A nanobody against a RelE/StbE family toxin

A lysine on one of the target's helices stood out in this site, offering both a long side chain to lean against and a partner for hydrogen bonds from the binder's backbone. The target was a bacterial addiction module toxin of the RelE/StbE family, and the binder was a nanobody. All structures and changes in binding described here were computed, and none was measured.

Target sequence: MPWGVKLKTGAAKAINKLDKPVRDRIKTFLAQLAEQDNPRINGKALQGKLSAYWRYRVGDYRLICQIQDDELIVLVVELGHRKDVYRDKH

Starting binder: QVQLVETGGGLVQTGGSLRLSCKASGRTSSINTMGWFRQAPGKERDFVAKISWRSGSTTYADSVKGRFTISRDNASNMVYLLMNNLKPEDTAVYYCAAAPFSTDDDYFPVLYHYWGQGTQVTVSS

A model of the two together, with the target as the first chain:
């Protein structure tokens, strides 16, 4: 069963505000992620208190996700430039 | 990779009804959300309705709630928009759209990856 990808409101709004070239790269990445049998292979687990969260990189941007195994959903909870996103805040 | 084709547009009097259909073909297993947008002359594309492929949950723009109903038939890869009590302000080109992901309030056209060619709906006064 393929995994679904869902964006929280904050992440969706962030994508809408991006410059088109960056937005297109992130949309392409998300479409590819939605086709993966294993969503974890191209990302990295966050450490510490956020160990349930997974991070993906697209250029200078980071996507922070909650992987919901029971529902087969990757929930994108935050998206932002690498200098604005850090581990323990989320 | 996914192709969308709308049908069912046309001319209708105020208060009338139309049903739009959208057939998806190609790599349809990648679709997570389908929806309808509309574009009136001189305006941007505005959200109308969406339906989640996985859960079947629906969301409507406030301007169409109670009048429009989105539905799906997963076996035929069809999405429908039943439009009742049509008003002149509903006049627009209606576009079917699809995305490989969903969001709680993805009213933004830029979040959709695949688009149909559009079908004209004209509501006469």
């Amino acid at each position: 069963m393929p995994w679904g990808v869902k964006l929280k409101t904050g992440a969706a709004k962030a994508i809408n505000k991006l410059d088109k070239p960056v937005r297109d790269r992130i949309k392409t990445f998300l479409a590819q992620l939605a086709e993966q049998d294993n969503p974890r292979i191209n990302g990295k687990a966050l450490q510490g208190k956020l160990s349930a969260y997974w991070r993906y990189r697209v250029g200078d941007y980071r996507l922070i996700c909650q992987i919901q195994d029971d529902e087969l959903i990757v929930l994108v909870v935050e998206l932002g430039h690498r200098k604005d996103v850090y581990r323990d805040k989320h | 990779q996914v192709q969308l084709v709308e049908t069912g547009g046309g001319l209708v009097q105020t208060g009338g009804s139309l049903r739009l259909s959208c057939k998806a073909s190609g790599r349809t297993s990648s679709i997570n959300t389908m929806g309808w947008f509309r574009q009136a002359p001189g305006k941007e594309r505005d959200f109308v309705a969406k339906i989640s492929w996985r859960s079947g949950s629906t969301t409507y723009a406030d301007s169409v709630k109670g009048r429009f109903t989105i539905s799906r038939d997963n076996a035929s890869n069809m999405v429908y928009l039943l439009m009742n009590n049509l008003k002149p302000e509903d006049t627009a080109v209606y576009y079917c759209a699809a995305a490989p992901f969903s969001t709680d309030d993805d009213y933004f056209p830029v979040l959709y990856h695949y688009w149909g060619q559009g079908t004209q709906v004209t509501v006469s006064s």

Residues are numbered sequentially along each chain, without an antibody scheme. The lysine was the target's Lys27, reached by the backbone of the binder's Val110 and Tyr112. Both belonged to CDR3, the long loop that made most of the interface. Earlier in that loop, Ser102 paired with a target strand at Val5 and Leu7, while Arg27 in CDR1 formed a salt bridge with the target's Glu35. Each variant was made from the running best and compared with it.

After H113Y, the modelled interface was far more stable. His113 in CDR3 had only grazed the target's Lys27 and Ala31, whereas tyrosine lay against both and hydrogen-bonded to the Lys27 backbone. Its longer, hydroxyl-tipped ring plausibly reached the helix better in this setting. The variant became the running best.

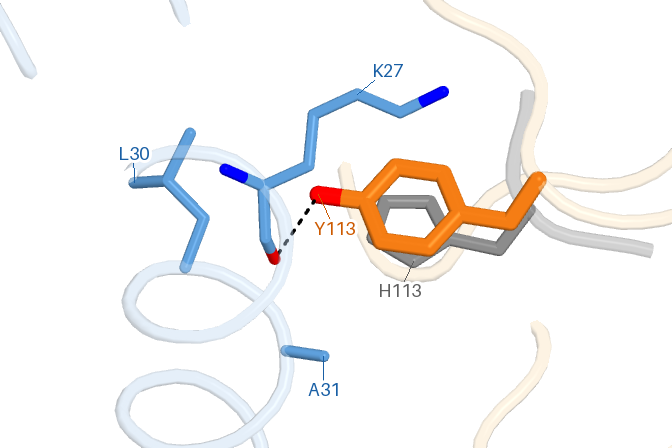
H113Y beside the target's Lys27, Leu30 and Ala31, with the old side chain gray, the new one orange and target residues blue. In every panel, a dashed line is a polar contact in that particular model; the text counts only contacts that most of the models share.

The S30R/V110I variant was predicted to associate far less readily than the running best. Arg30 in CDR1 formed a salt bridge with the target's Glu35, which serine had hardly reached, and Ile110 added contact with the target's Ile15. However, the binder's Tyr112 lost its backbone bond to Lys27 and its Phe108 left the target's Ala12, so the gains may have cost the loop its fit.

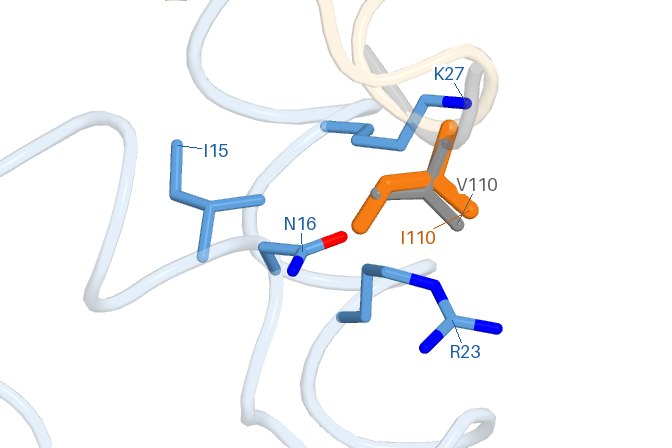
V110I with the target's Ile15, Asn16, Arg23 and Lys27.

With S102R/Y113L, the predicted result was a large loss of binding. No reliable bound arrangement emerged, so there were no new contacts to read. Arginine at the strand-pairing position might have been repelled by the target's Lys6, and leucine could not make tyrosine's side-chain hydrogen bond, but neither effect was isolated.

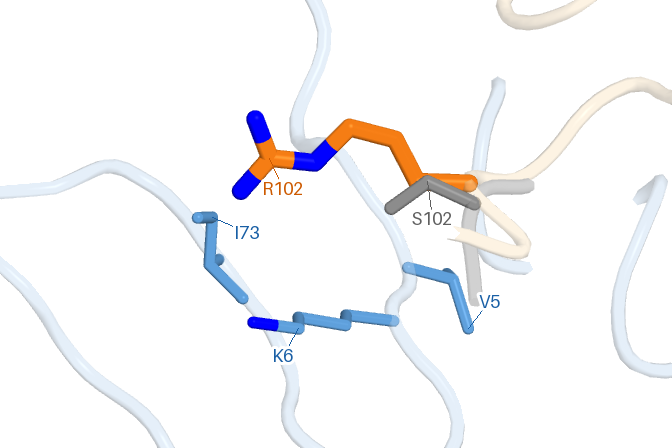
S102R with the target's Val5, Lys6 and Ile73.

Taken together, V110E/Y112W/Y113H appeared in the model to disfavor binding. Glu110 stayed against the target's Arg23 but gave up valine's contact with Asn16, and His113 lost Ala31. Trp112 kept the backbone bond to Lys27. Thinner contact with the helices may have mattered, though no single edit could be blamed.

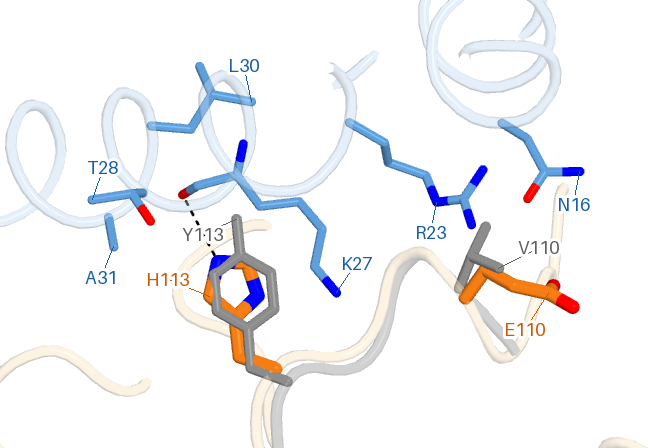
V110E and Y113H with the target's Asn16, Arg23, Lys27, Thr28, Leu30 and Ala31.

The R54K/T103S variant lost much of its predicted affinity and could not be placed on the target with confidence. Arg54 in CDR2 had touched the target's Gly4 and bonded to the Glu71 backbone, while Thr103 in CDR3 had brushed Leu7 and Ala12. Both edits were conservative, but lysine lacks arginine's broad hydrogen-bonding group, and serine lacks threonine's methyl.

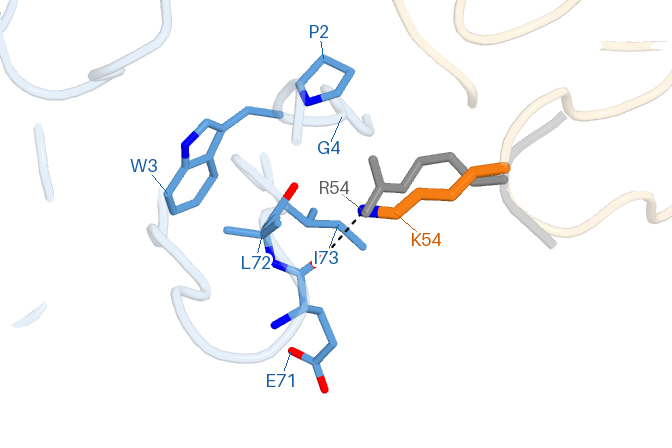
R54K with the target's Pro2, Trp3, Gly4, Glu71, Leu72 and Ile73.

For S102Y, the model expected binding to fall. Tyrosine preserved the backbone pairing with the target's Val5 and Leu7 and added contact with Lys6. The contacts did not explain the loss, although a bulky ring may sit poorly where two backbones run so close.

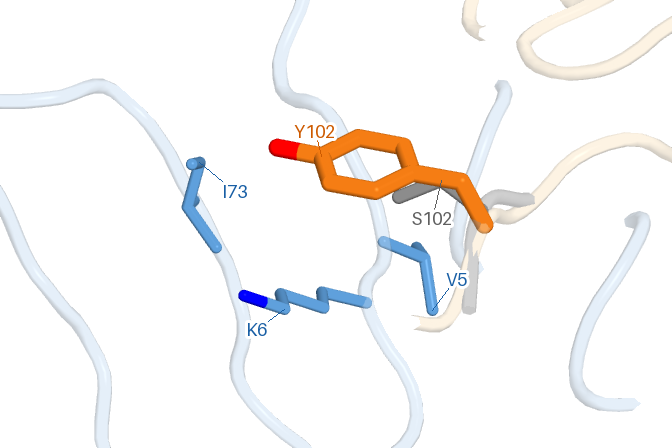
S102Y with the target's Val5, Lys6 and Ile73.

D105L left the modelled interface less stable. Asp105 in CDR3 had no lasting contact in the running best, while leucine settled against the target's Thr9, Ala12 and Lys13. Meanwhile the binder's Asp106 lost Thr9 and Ala12, and its Phe108 lost Ala12. Leucine seemed to take over surface its neighbors had already covered.

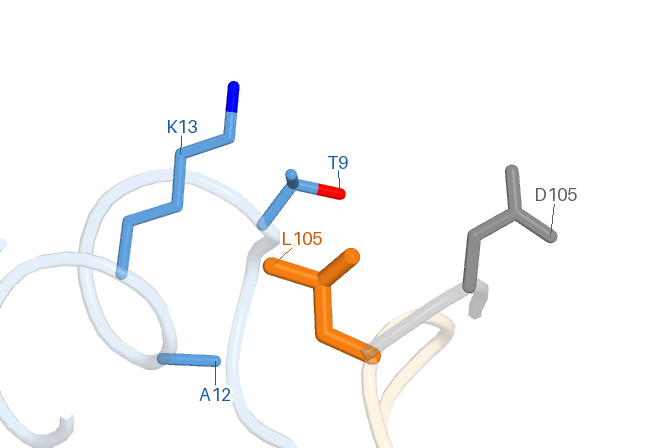
D105L with the target's Thr9, Ala12 and Lys13, the old binder laid onto the new pose.

The S30N/F101L variant was expected to associate less readily. Asn30 gained a hydrogen bond to the target's Glu35. Phe101 in CDR3 had spanned the target's Val5, Leu7 and Leu30, but leucine missed Leu7. Poorer filling of this hydrophobic patch between strand and helix was a plausible cause, though the edits were not separated.

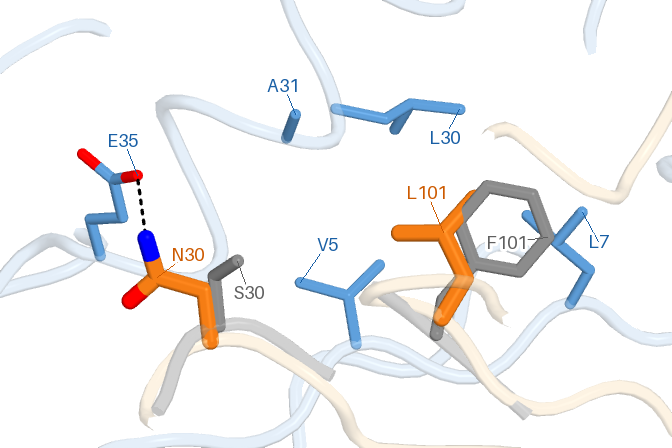
F101L and S30N with the target's Val5, Leu7, Leu30, Ala31 and Glu35.

Giving the binder S30V/F101M/V110I brought a steep predicted loss of binding, with no dependable model of the complex. Flexible methionine may have been a poor substitute for the flat ring of Phe101. Yet Ile110 and a changed position 30 had also featured in an earlier large loss, so the cause remained open.

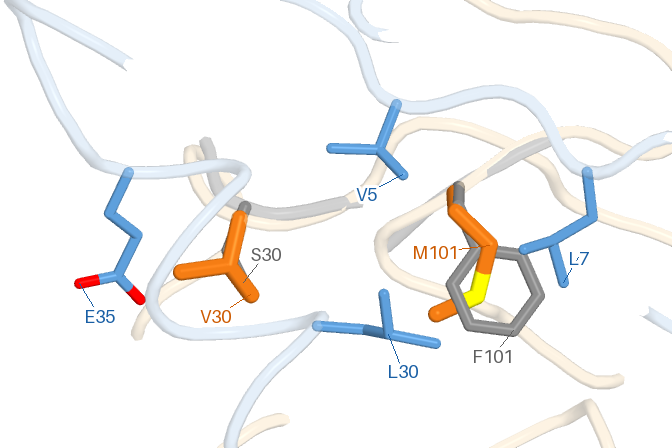
F101M and S30V with the target's Val5, Leu7, Leu30 and Glu35.

As a pair, S30K/N32H in CDR1 appeared to weaken modelled binding. Lys30 touched the target's Glu35 without forming a salt bridge, and His32 rested on Gly4, which asparagine had only skimmed. The binder's Arg54 lost Gly4, and its Tyr112 lost the bond to Lys27, suggesting that the larger side chains disturbed existing contacts.

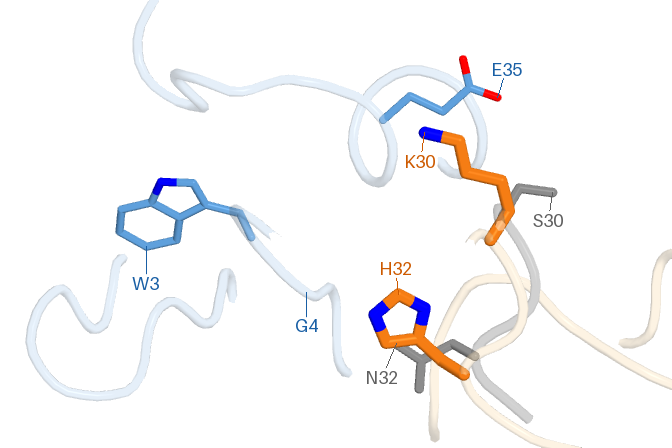
S30K and N32H with the target's Trp3, Gly4 and Glu35.

The D104E/L111M variant lost predicted affinity sharply, and its placement was uncertain. In CDR3, Asp104 had formed a salt bridge with the target's Lys6, and Leu111 had nestled against Ala12 and Ile15. The edits preserved charge and hydrophobic character respectively, so length or shape may have mattered at one position or both.

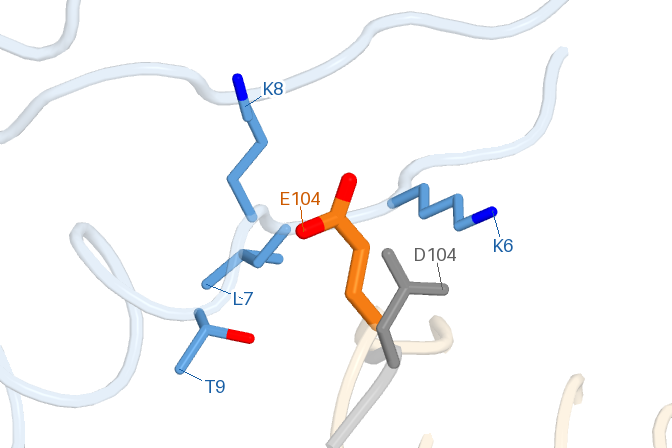
D104E with the target's Lys6, Leu7, Lys8 and Thr9.

For V110D, computed binding fell. Aspartate formed a salt bridge with the target's Arg23 and kept the backbone bond to Lys27, but lost valine's contact with Asn16. A short charged side chain pays to shed water, and this bridge perhaps did not repay that cost.

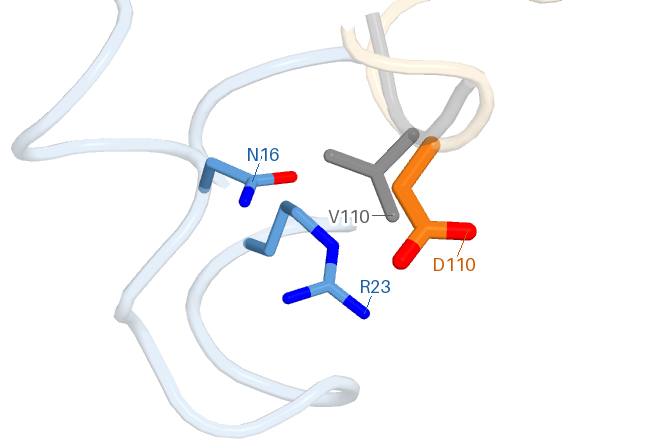
V110D with the target's Asn16 and Arg23.

After D105L/F108L/Y113H, the modelled interface was more stable. Leu105 again covered the target's Thr9, Ala12 and Lys13, while Leu108 only grazed Asn16, vacating the Ala12 and Lys13 surface that phenylalanine had used. His113 kept just its contact with Lys27, and the binder's Asp104 lost its salt bridge, though Asn32 gained a bond to the target's Val5 backbone. Since D105L alone had fared worse, its companions mattered, perhaps because the smaller residue at 108 made room. This variant became the running best.

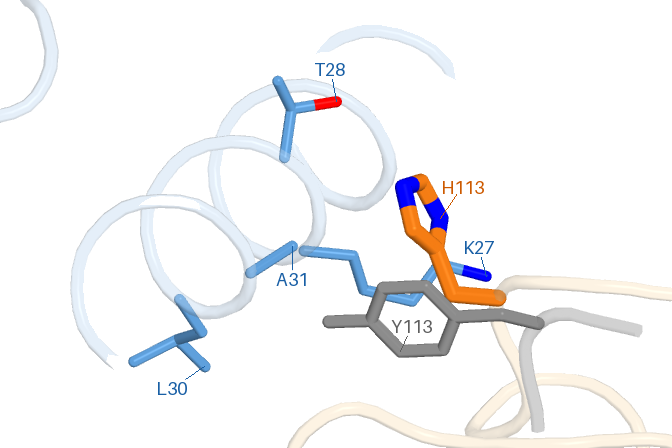
Y113H with the target's Lys27, Thr28, Leu30 and Ala31.

The L111D/Y114F variant was predicted to associate much less readily, and no convincing complex formed in the model. Leu111 had rested on the target's Ile15, whereas Tyr114, at the end of CDR3, had scarcely met Ala31. Placing a charge against hydrophobic Ile15 seemed the likelier problem, though it was not tested alone.

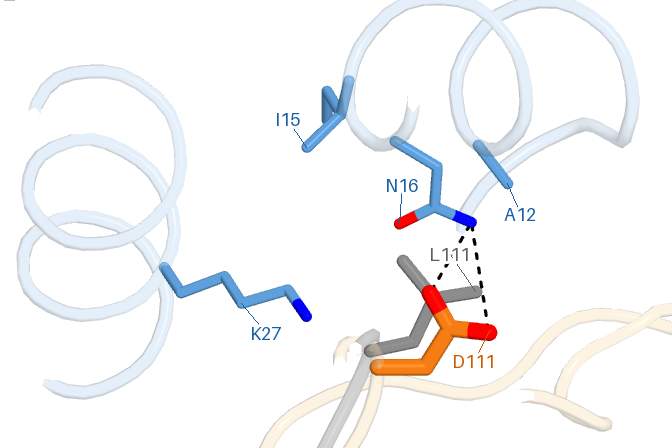
L111D with the target's Ala12, Ile15, Asn16 and Lys27.

With P100Q/S102E/L105I, all in CDR3, the predicted result was a large loss of binding. Gln100 kept proline's contact with the target's Ala31 but lost Leu30, and Ile105 lost Ala12. Glu102 maintained the strand pairing and touched Lys6 without a salt bridge. The binder's Thr103 and Asp104 also lost hydrogen bonds to Leu7 and Thr9, perhaps because the loop loosened without its rigid proline.

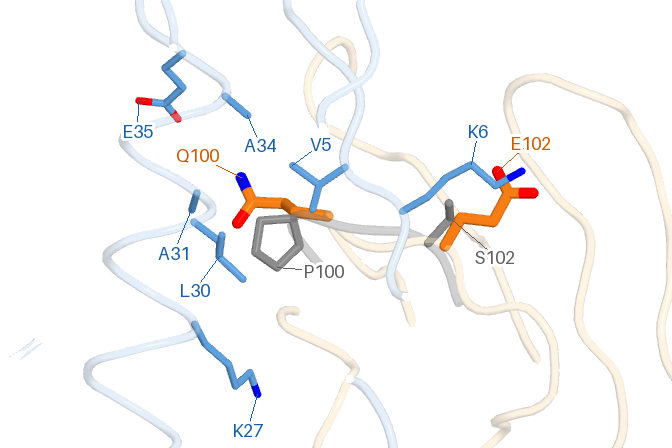
P100Q and S102E with the target's Val5, Lys6, Lys27, Leu30, Ala31, Ala34 and Glu35.

Together, M34V/V110E appeared to favor binding in the model. Position 34 in CDR1 made no sustained target contact with either side chain. Glu110 lay along the target's Arg23 and gave up Asn16, which the binder's Leu111 picked up, while His113 reached Thr28. Glutamate may suit this basic neighborhood, but it had also appeared in a losing variant, and Val34 could have acted indirectly. Both edits were carried forward.

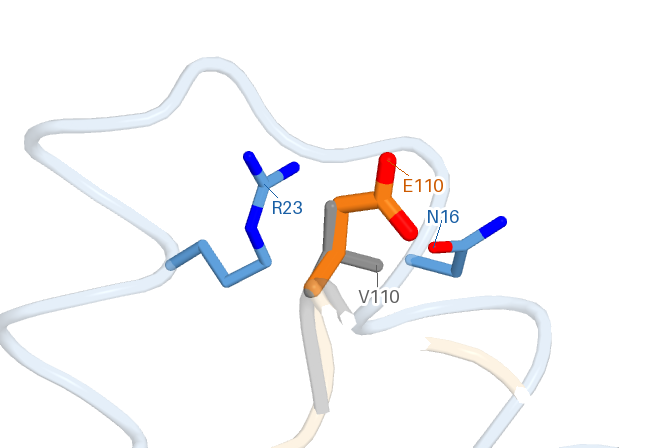
V110E with the target's Asn16 and Arg23.

The S30L/L105R/Y112D variant suffered a large drop in predicted affinity and had no trustworthy bound structure. Ser30 had by now been touching the target's Glu35, Leu105 its Ala12 and Lys13, and Tyr112 its Lys27. Arginine near Lys13 risked repulsion, and aspartate removed an aromatic ring, but these remained guesses.

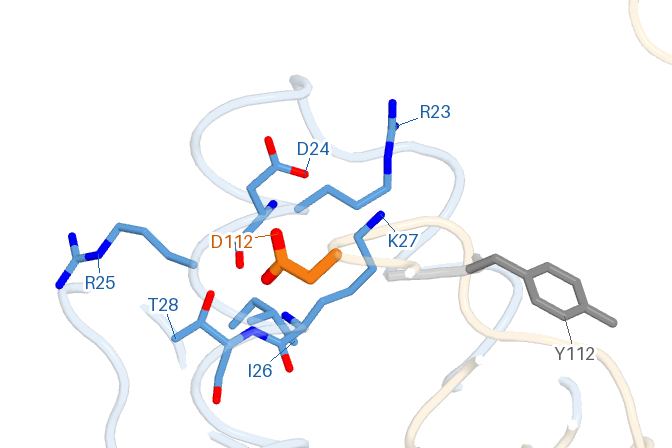
Y112D with the target's Arg23, Asp24, Arg25, Ile26, Lys27 and Thr28, the variant laid onto the earlier design's pose.

For S29F/A99L/Y112W, the model expected binding to rise. Phe29 in CDR1 lay against the target's Glu35, which serine had only skimmed. Leu99 in CDR3, like alanine, made no lasting target contact, and Trp112 kept the backbone bond to Lys27. The binder's Gln1, Thr103 and His113 gained contacts with Glu35, Leu7 and Ala31 respectively, while its Asn32 and Arg54 lost contacts around the target's N-terminus. The larger residues may have reseated the loops. All three were carried forward.

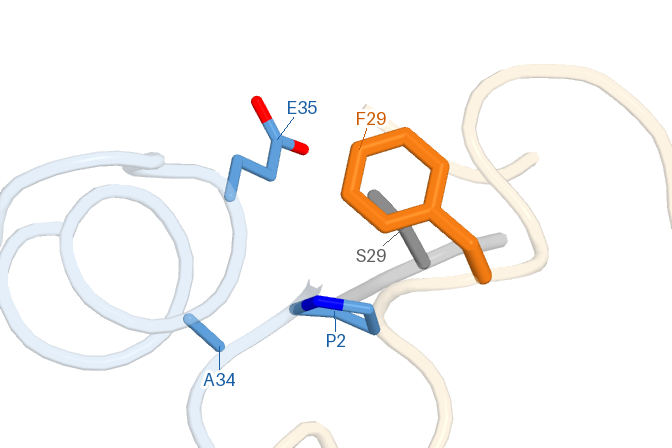
S29F with the target's Pro2, Ala34 and Glu35.

W112L made the modelled interface less stable. Leucine kept the backbone bond to the target's Lys27, but the binder's Thr103 lost contact with Leu7. Since neither side chain at 112 lay against the target, the ring plausibly helped by supporting the shape of CDR3.

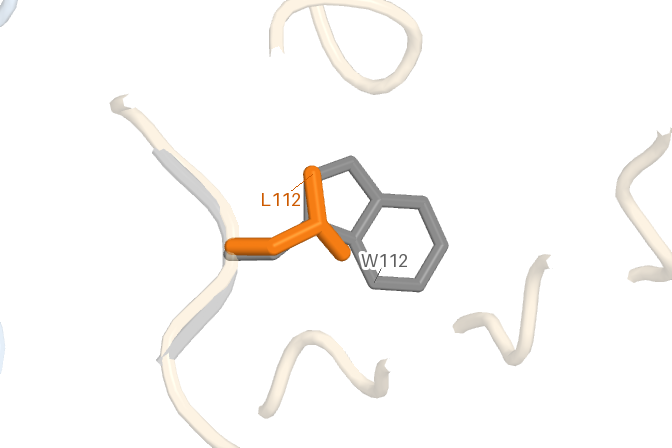
W112L, with no target residue close enough to be drawn.

The best design overall was therefore the S29F/A99L/Y112W variant, which also carried M34V/D105L/F108L/V110E and had returned to the original His113. Its interface was modelled with confidence, and it was predicted to bind far better than the starting binder.

Final binder: QVQLVETGGGLVQTGGSLRLSCKASGRTFSINTVGWFRQAPGKERDFVAKISWRSGSTTYADSVKGRFTISRDNASNMVYLLMNNLKPEDTAVYYCAALPFSTDLDYLPELWHYWGQGTQVTVSS

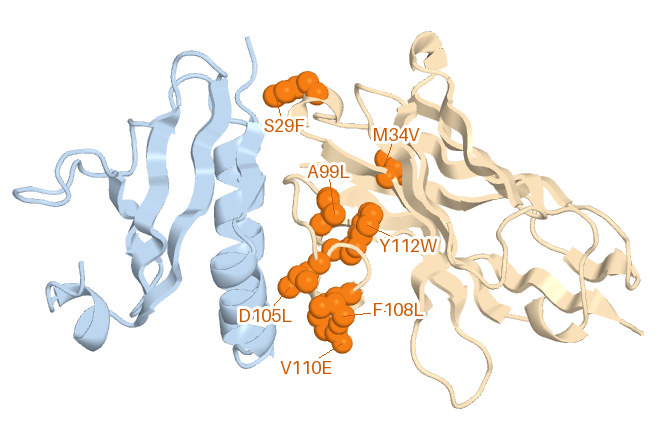
The whole final complex, with the target pale blue, the binder pale orange and side chains that differ from the start as orange spheres.

The predictions favored a binder whose CDR3 gripped both the target's strand and its helices. At the strand, that meant Phe101 spanning Val5, Leu7 and Leu30, a small Ser102 pairing backbone to backbone, and Pro100, Thr103 and Asp104 retained around them. At the helices, it meant hydrophobic Leu111 against Ile15, backbone bonds from positions 110 and 112 to Lys27, an aromatic side chain at 112, and a ring at 113 beside Lys27 and Ala31. In CDR1, Arg27 and Phe29 met the target's Glu35.

Some preferences depended on context. Leu105 was favored only together with Leu108 and His113, Glu110 only when introduced with Val34, and Tyr113 in the starting loop. The predictions argued against tyrosine at 102, aspartate at 110 and leucine at 112, each tested alone. Every variant that replaced Ser30, Phe101 or Leu111 also fared worse, though always with other edits present. An added contact or salt bridge was often not enough, particularly when neighboring residues lost their own hold on the target.